Q: The target is a MerR family transcriptional regulator from Aeromonas: MYIGEFARLAGSTPKAVRLYEQLGLLPEPRRRGKYRVYRAEDLEWVGFIREAQRLGCKLGELVPLLAGVTSLDHFPWQKVEQLIADKLAQIEAEVARLQRQHQGLSQCATLLAQHPCRYGAPARQSPDAQDHPAAADRGQKVA

The starting binder is a nanobody, numbered sequentially along its chain: QVQLQESGGGLVQPGGSLRLSCAASGTNFSEYRTGWYRQAPGKERELVASIGDDGSPAYAESVEGRFTISRDNVKNTLYLQMNSLKPEDTAMYYCRDLFLGSWGQGTQVTVSS

Structure prediction before any mutation:
């Protein structure tokens, strides 16, 4: 099939297909005259590239894995598994970071909602010349 | 394990209709572009229809207007409605995702008078 039909069936565009070829991410297609001819098995390469990009992989990450791979018999399963594991670890770390951020903001909101100045509590005067938080023990004589 | 079960093939006369079904387990058709391939004896396998994760269909020129691909995400089942069948549609039909999918056993479609 020619590039227009191939790209449509792959859910891609002729421009994207040509870019993948230029980067070495697709096997060299056969030719009929001046036109490139694509096989049904070539759709798998496009499918993998599209899915990897959808999941957050950049084309620059895919080139080291797939450059020079000409058939699925030589597909680098172990390297792909490692890439997936690395992406999962990155996502897990980010989820943990966001959970900590959410907890911190929730606690901050609670403290602000309970702050004495918001509910008309009198302002406190510190008797020491240094009105800093580390002087809380020395500030107790102010209460 | 990915398991694919194609069904609905048979013998029909030219101009007839068939509806193919593909039930899958171990994979989720709604996550990947999936499609129907066919292979006639002595010919290379060809993709005749595909449907994206967003439900957008695409067809080979040889079947456009005659075949309709669809997917039921609840049943994880892919369908191919084949109308106005021609002798050249005679082939073994396979369902598969376009992301490193496995081949099933296929279902035979024979169009003959």
């Amino acid at each position: 099939m020619y590039i227009g039909e191939f790209a449509r069936l792959a859910g891609s565009t002729p421009k994207a297909v040509r870019l993948y070829e230029q980067l070495g991410l697709l096997p060299e297609p056969r030719r009929r005259g001046k036109y490139r001819v694509y096989r049904a098995e070539d759709l798998e390469w496009v499918g993998f590239i599209r899915e990897a990009q959808r999941l957050g992989c950049k084309l620059g990450e895919l080139v080291p894995l797939l450059a020079g791979v000409t058939s699925l018999d030589h597909f680098p399963w172990q390297k792909v598994e490692q890439l997936i594991a690395d992406k999962l670890a990155q996502i897990e770390a980010e989820v943990a970071r966001l959970q900590r951020q959410h907890q911190g903001l929730s606690q901050c909101a609670t403290l602000l909602a309970q702050h004495p100045c918001r509910y008309g509590a009198p302002a406190r005067q510190s008797p020491d010349a240094q009105d800093h938080p580390a002087a809380a023990d020395r500030g107790q004589k102010v209460a | 394990q990915v398991q694919l079960q194609e069904s609905g093939g048979g013998l029909v006369q030219p101009g007839g209709s068939l509806r193919l079904s593909c039930a899958a387990s171990g994979t989720n058709f709604s996550e990947y572009r999936t499609g129907w391939y066919r292979q006639a004896p002595g010919k290379e396998r060809e993709l005749v229809a595909s449907i994206g994760d967003d439900g957008s269909p695409a067809y080979a020129e040889s079947v456009e207007g005659r075949f309709t691909i669809s997917r039921d995400n609840v049943k994880n089942t892919l369908y191919l409605q084949m109308n106005s069948l021609k002798p050249e549609d005679t082939a073994m039909y396979y369902c598969r995702d376009l992301f490193l999918g496995s081949w099933g056993q296929g279902t035979q479609v024979t169009v003959s008078s």

How does it sit?

A: Every structure and binding outcome here is a prediction, with no measurement behind it. The binder's CDR2 lies along target Arg8 and Leu9, while CDR1 touches Ala10, Gly11 and Glu51. CDR3 forms a salt bridge with target Glu44 and rests against Phe48, Glu51, Phe75 and Trp77. The framework also contributes, including binder Leu47 against target Leu9 and Leu43.

Q: The first round is Y32H/A58P. Binder Tyr32 rests on target Glu51, and binder Ala58 on target Leu9. Characterise the binding outcome.

A: Predicted binding is impaired, with no reliable pose. Proline may distort the CDR2 strand, but histidine could also be responsible.

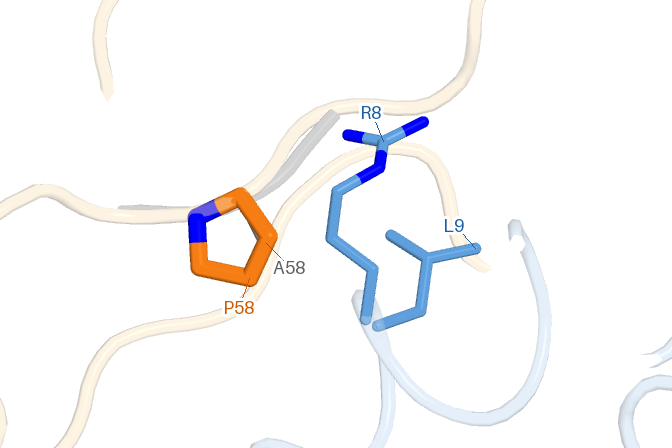
A58P near target Arg8 and Leu9, with the old side chain gray, the new one orange and target residues blue. In every panel, a dashed line is a polar contact in that particular model; a bond that most other predictions lack is treated as absent in the text.

Q: In E31Q/L100I, binder Glu31 grazes target Glu51 and Arg54, and binder Leu100 touches target Phe75 and Trp77. How does binding change?

A: It gets a predicted boost, making this the current lead. Gln31 still only grazes, Ile100 keeps just Trp77, and binder Glu44 loses a salt bridge to target Arg39. The contacts don't explain the gain, though removing a negative charge near Glu51 may help.

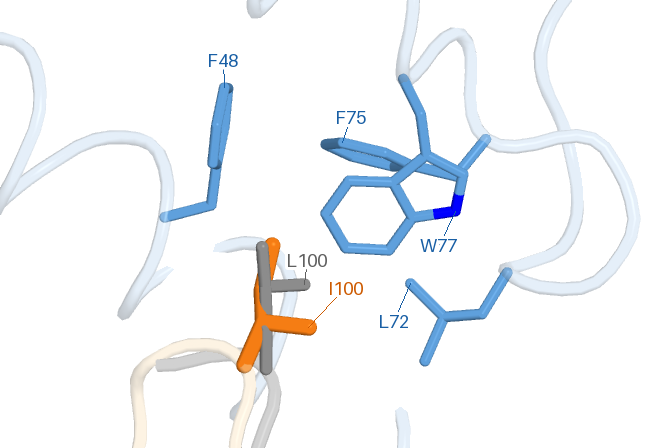
L100I with target Phe48, Leu72, Phe75 and Trp77.

Q: Would I regret ordering Y32W/D53F/Y59L? Binder Tyr32 touches target Glu51, Asp53 skims target Arg54, and Tyr59 skims target Arg8 and Leu9.

A: Probably; predicted binding is far worse. Trp32 spreads across target Phe48, Glu51, Ala52 and Leu55, Phe53 meets Arg54, and Leu59's backbone bonds to Arg8. The pose shifts and binder Phe99 leaves Glu51, so the added bulk may displace the binder.

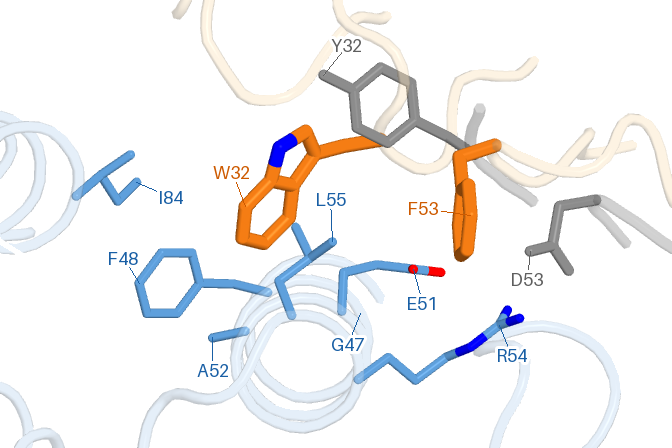
Y32W/D53F with target Phe48, Glu51, Ala52, Arg54 and Leu55.

Q: S50F/I100M changes binder Ser50, hydrogen-bonded to target Leu9's backbone, and binder Ile100, against target Trp77. What is the outcome?

A: Modelled binding is severely impaired, and the placement is uncertain. Phenylalanine lacks serine's hydroxyl and may not fit so near the target backbone; methionine's share is unknown.

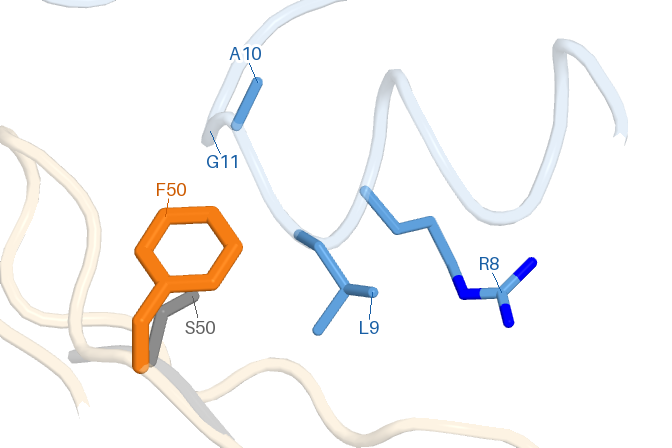
S50F laid onto the earlier design's pose, beside target Arg8 to Gly11.

Q: Binder Leu98 brushes target Leu9, Ala10, Leu43, Glu44 and Gly47, while binder Ile100 touches target Trp77. What does L98Y/I100G do?

A: It sharply erodes predicted binding, leaving no dependable pose. Tyrosine may crowd the target helix, while glycine removes a hydrophobic side chain and could loosen CDR3.

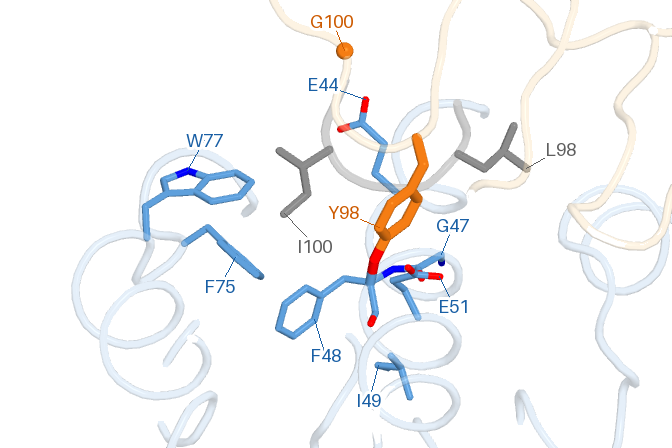
L98Y/I100G with target Glu44, Gly47, Phe48 and Trp77.

Q: Is Y32H/R33N/F99V an order I'd regret? Binder Tyr32 contacts target Glu51, Arg33 covers target Ala10 and Gly11, and Phe99 meets target Phe48 and Glu51.

A: Probably; expected binding falls steeply, with no convincing pose. Shortening three contact residues together may leave too little surface against the target.

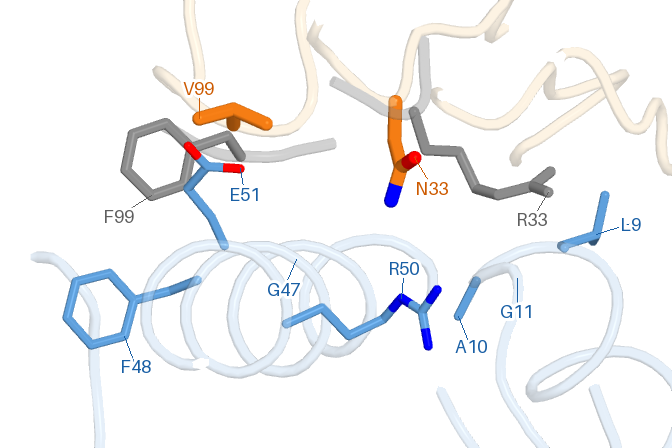
F99V/R33N laid onto the earlier design's pose, near target Ala10, Gly11, Phe48 and Glu51.

Q: Characterise Y32N/R96Y, which replaces binder Tyr32, against target Glu51, and binder Arg96, salt-bridged to target Glu44.

A: Predicted binding is greatly impaired, and no pose is trustworthy. Tyrosine cannot supply the positive charge that pairs with Glu44, a plausible cause alongside the lost ring at 32.

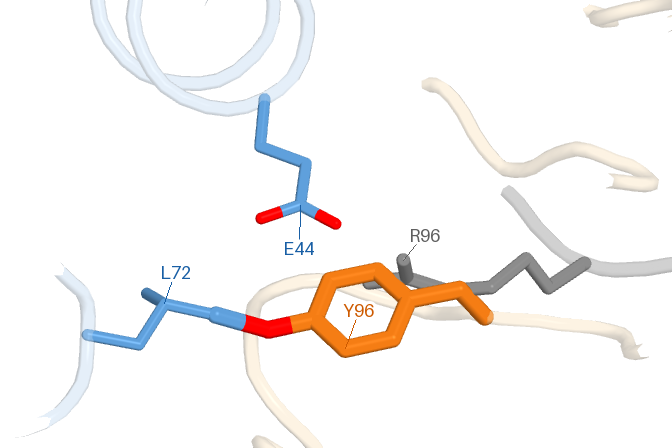
R96Y with target Glu44 and Leu72.

Q: How does Y59T/F99M/I100F change binding? Binder Tyr59 lightly touches target Arg8 and Leu9, Phe99 lies on target Phe48 and Glu51, and Ile100 on target Trp77.

A: It boosts predicted binding and becomes the current lead. Thr59's backbone bonds to target Arg8, and Met99 adds Gly47 to that position's contacts. Phe100 settles against target Glu44, Trp45 and Leu72, also bonding to Glu44 through its backbone. Binder Tyr37 gains a hydrogen bond to that same glutamate. The ring plausibly fills a largely hydrophobic hollow, though the three mutations share the credit.

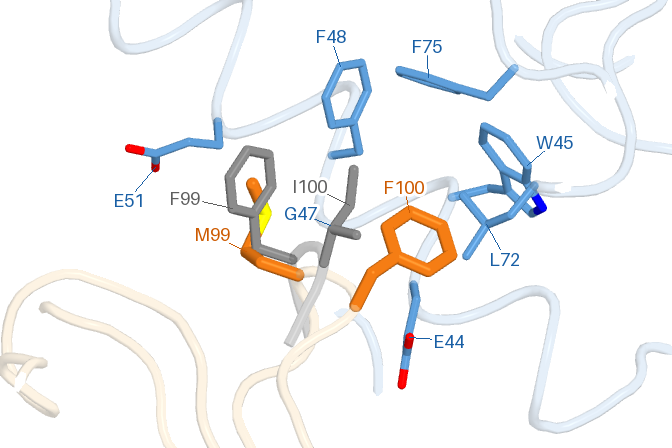
F99M/I100F with target Glu44, Trp45, Gly47, Phe48, Glu51 and Leu72.

Q: Would I regret Y32F/R96K? Binder Tyr32 leans on target Glu51, and binder Arg96 pairs with target Glu44.

A: No, predicted binding improves, and this is now the current lead. Phe32 and Lys96 preserve both interactions, suggesting that a ring and a positive charge suffice. Binder Asp53 now rests on target Arg54, although it and binder Asp97 sit near target acids. Why these conservative mutations help is unclear.

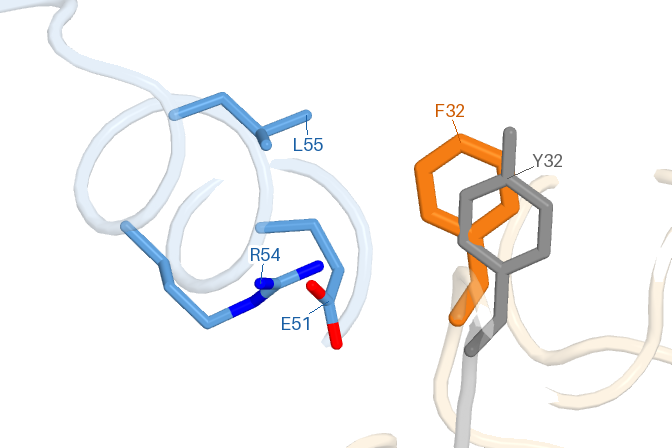
Y32F with target Glu51, Arg54 and Leu55.

Q: Next is F32Y/R33G/K96Y. Binder Phe32 touches target Glu51, Arg33 covers target Ala10 and Gly11 and bonds through its backbone to Glu51, and Lys96 pairs with target Glu44. The outcome?

A: Computed binding is badly impaired, without a credible pose. Earlier leads accommodate Tyr32, so losing the arginine side chain or the salt bridge seems likelier to matter.

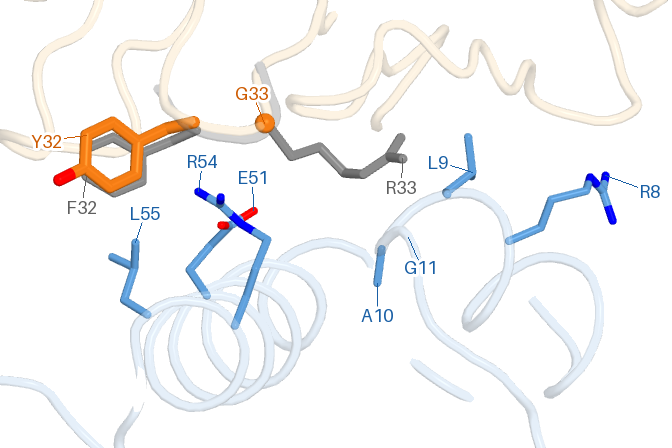
R33G/F32Y laid onto the earlier design's pose, near target Ala10, Gly11 and Glu51.

Q: Binder Leu98 rests on target Glu44. Binder Phe100 bonds to that residue and nestles against target Trp45, Phe48 and Leu72. Explain what L98W/F100Y does.

A: It heavily erodes predicted binding. Trp98 reaches target Ala10, Leu43, Glu44 and Gly47, but Tyr100 holds no stable contact and binder Met99 leaves target Glu51. The larger side chains may push CDR3 out of place.

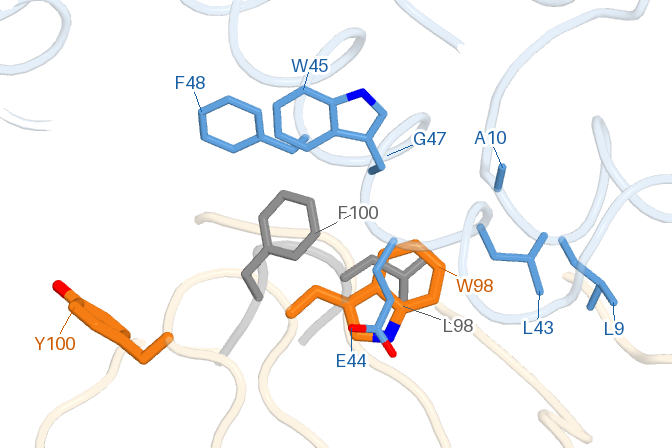
L98W/F100Y with target Ala10, Leu43, Glu44, Trp45, Gly47 and Phe48.

Q: Would I regret D53E/F100V? Binder Asp53 forms a salt bridge with target Arg54, near Glu51, and binder Phe100 occupies the hollow by target Trp45.

A: Probably; predicted binding gets worse. Glu53 pairs with both target Arg50 and Arg54, but Val100 touches only Trp77, and binder Tyr37 and Leu98 lose target Glu44. Vacating the hollow apparently outweighs the extra salt bridge.

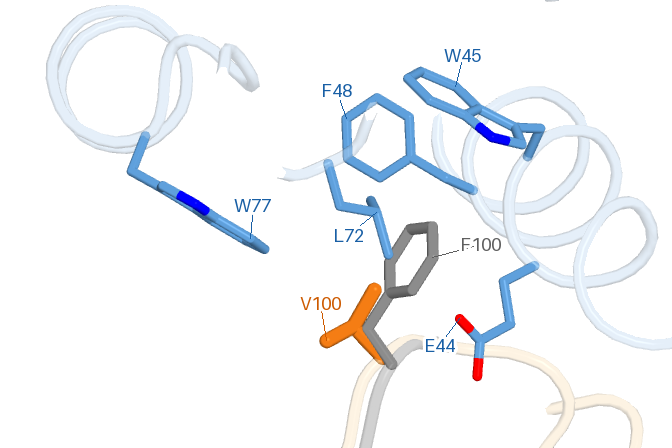
F100V with target Glu44, Trp45, Phe48, Leu72 and Trp77.

Q: Characterise D97H/F100Y. Binder Asp97 sits near the like charge of target Glu44, and binder Phe100 lies between target Glu44, Trp45, Phe48 and Leu72.

A: Modelled binding is impaired. Neither new residue keeps a lasting target contact. Any relief from repulsion seems too small to offset the empty hollow, which may have no room for tyrosine's hydroxyl.

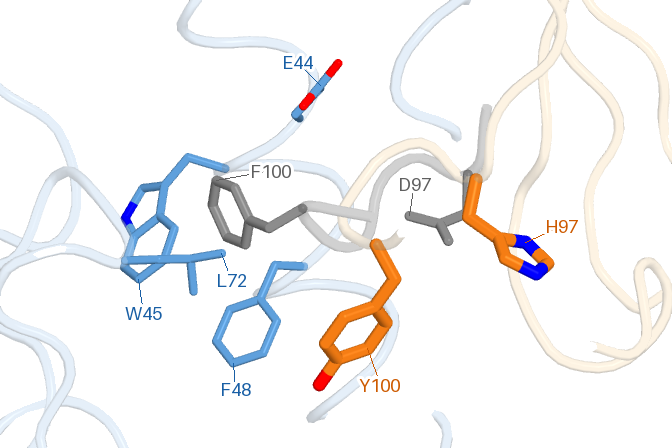
F100Y/D97H with target Glu44, Trp45, Phe48 and Leu72.

Q: What does D53Y/F100Y/G101V do? Binder Asp53 pairs with target Arg54, Phe100 fills the hollow, and Gly101 grazes target Glu44.

A: It greatly erodes expected binding. Tyr53 touches Arg54 without a salt bridge, Val101 reaches target Leu72, and Tyr100 again disengages. Binder Tyr37 and Leu98 also lose target Glu44, so both patches probably weaken.

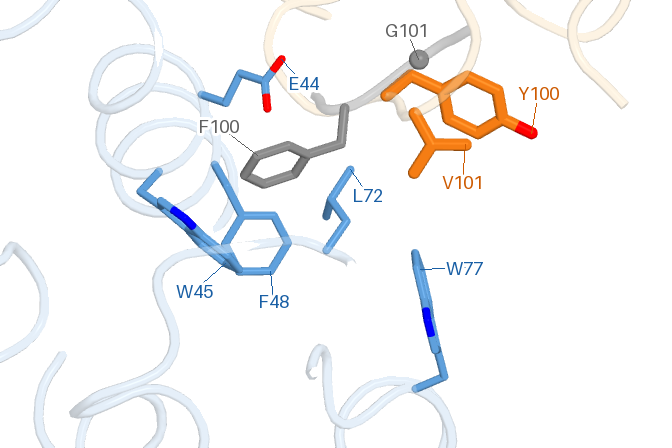
F100Y/G101V with target Glu44, Trp45, Phe48, Leu72 and Trp77.

Q: Would I regret S50Y/D53S/K96Q? Binder Ser50 bonds to target Leu9's backbone, while Asp53 and Lys96 pair with target Arg54 and Glu44, respectively.

A: Probably; predicted binding is much worse, and the pose is unresolved. Both salt-bridging charges disappear and a large ring replaces a small serine, any of which could be responsible.

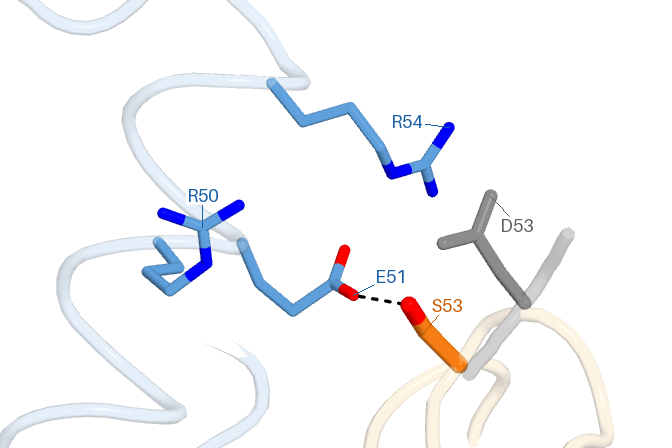
D53S with target Arg50, Glu51 and Arg54.

Q: Characterise R33Q/F100N. Binder Arg33 contacts target Ala10, Gly11 and Glu51, and binder Phe100 sits against target Glu44, Trp45, Phe48 and Leu72.

A: Predicted binding is strongly impaired, with no secure placement. Glutamine lacks arginine's reach and charge, and small, polar asparagine probably suits the hydrophobic hollow poorly.

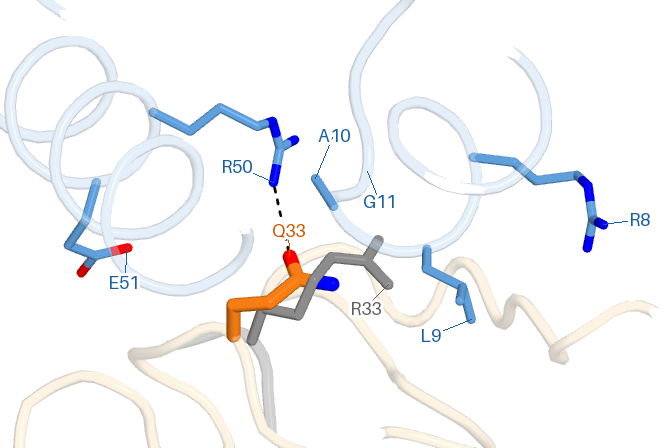
R33Q with target Ala10, Gly11, Arg50 and Glu51.

Q: How does S50T/T59G/L98V affect binding? Binder Ser50 bonds to target Leu9, Thr59's backbone to target Arg8, and Leu98 touches target Glu44.

A: It erodes predicted binding. Thr50 and Gly59 keep those hydrogen bonds, but Val98 moves to target Leu43 and binder Tyr37 loses its bond to target Glu44. A looser hold on that glutamate may outweigh the small gains elsewhere.

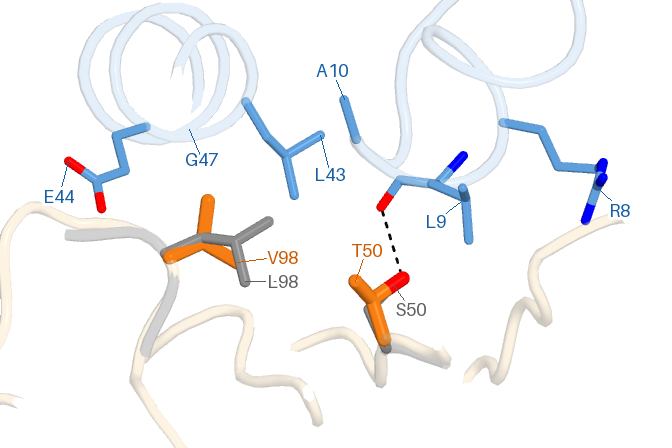
L98V/S50T with target Arg8, Leu9, Leu43 and Glu44.

Q: Would I regret R33Y/F100L? Binder Arg33 spans target Ala10, Gly11 and Glu51, and binder Phe100 fills the hollow beside target Trp45.

A: Probably; computed binding drops sharply, and no pose is dependable. The starting design docks with Leu100, which casts suspicion on losing Arg33, though leucine may also fill the hollow less well.

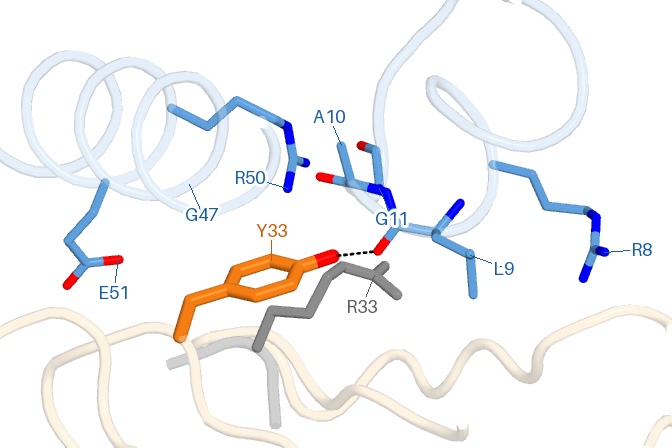
R33Y with target Leu9, Ala10, Gly11 and Glu51.

Q: Which design comes out best?

A: The one carrying E31Q/Y32F/Y59T/R96K/F99M/L100F: QVQLQESGGGLVQPGGSLRLSCAASGTNFSQFRTGWYRQAPGKERELVASIGDDGSPATAESVEGRFTISRDNVKNTLYLQMNSLKPEDTAMYYCKDLMFGSWGQGTQVTVSS

Its predicted binding is far better than the starting design's, with moderate confidence in the interface.

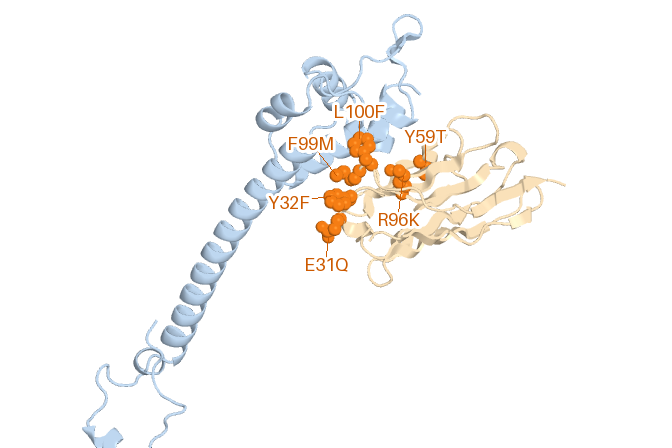
The whole final complex, with the target pale blue, the binder pale orange and side chains that differ from the start as orange spheres.

Q: What does this target want from a binder?

A: The predictions favor a firm hold around target Glu44: a positive charge at binder 96, a hydrogen bond from Tyr37, and leucine at 98. They favor phenylalanine at 100 against target Trp45, Phe48 and Leu72, with Met99 alongside on Phe48 and Glu51.

Along target Arg8 to Gly11, they favor Arg33, a small hydroxyl-bearing residue at 50, packing from Leu47 and Ala58, and a backbone bond from 59. Near target Glu51 and Arg54, the preference is for phenylalanine at binder 32 and an acid at 53.

They disfavor replacing Arg33, removing the charge at 96, aromatic rings at 50 or 98, and tyrosine or small residues at 100. Every round combines mutations, so each preference remains an inference.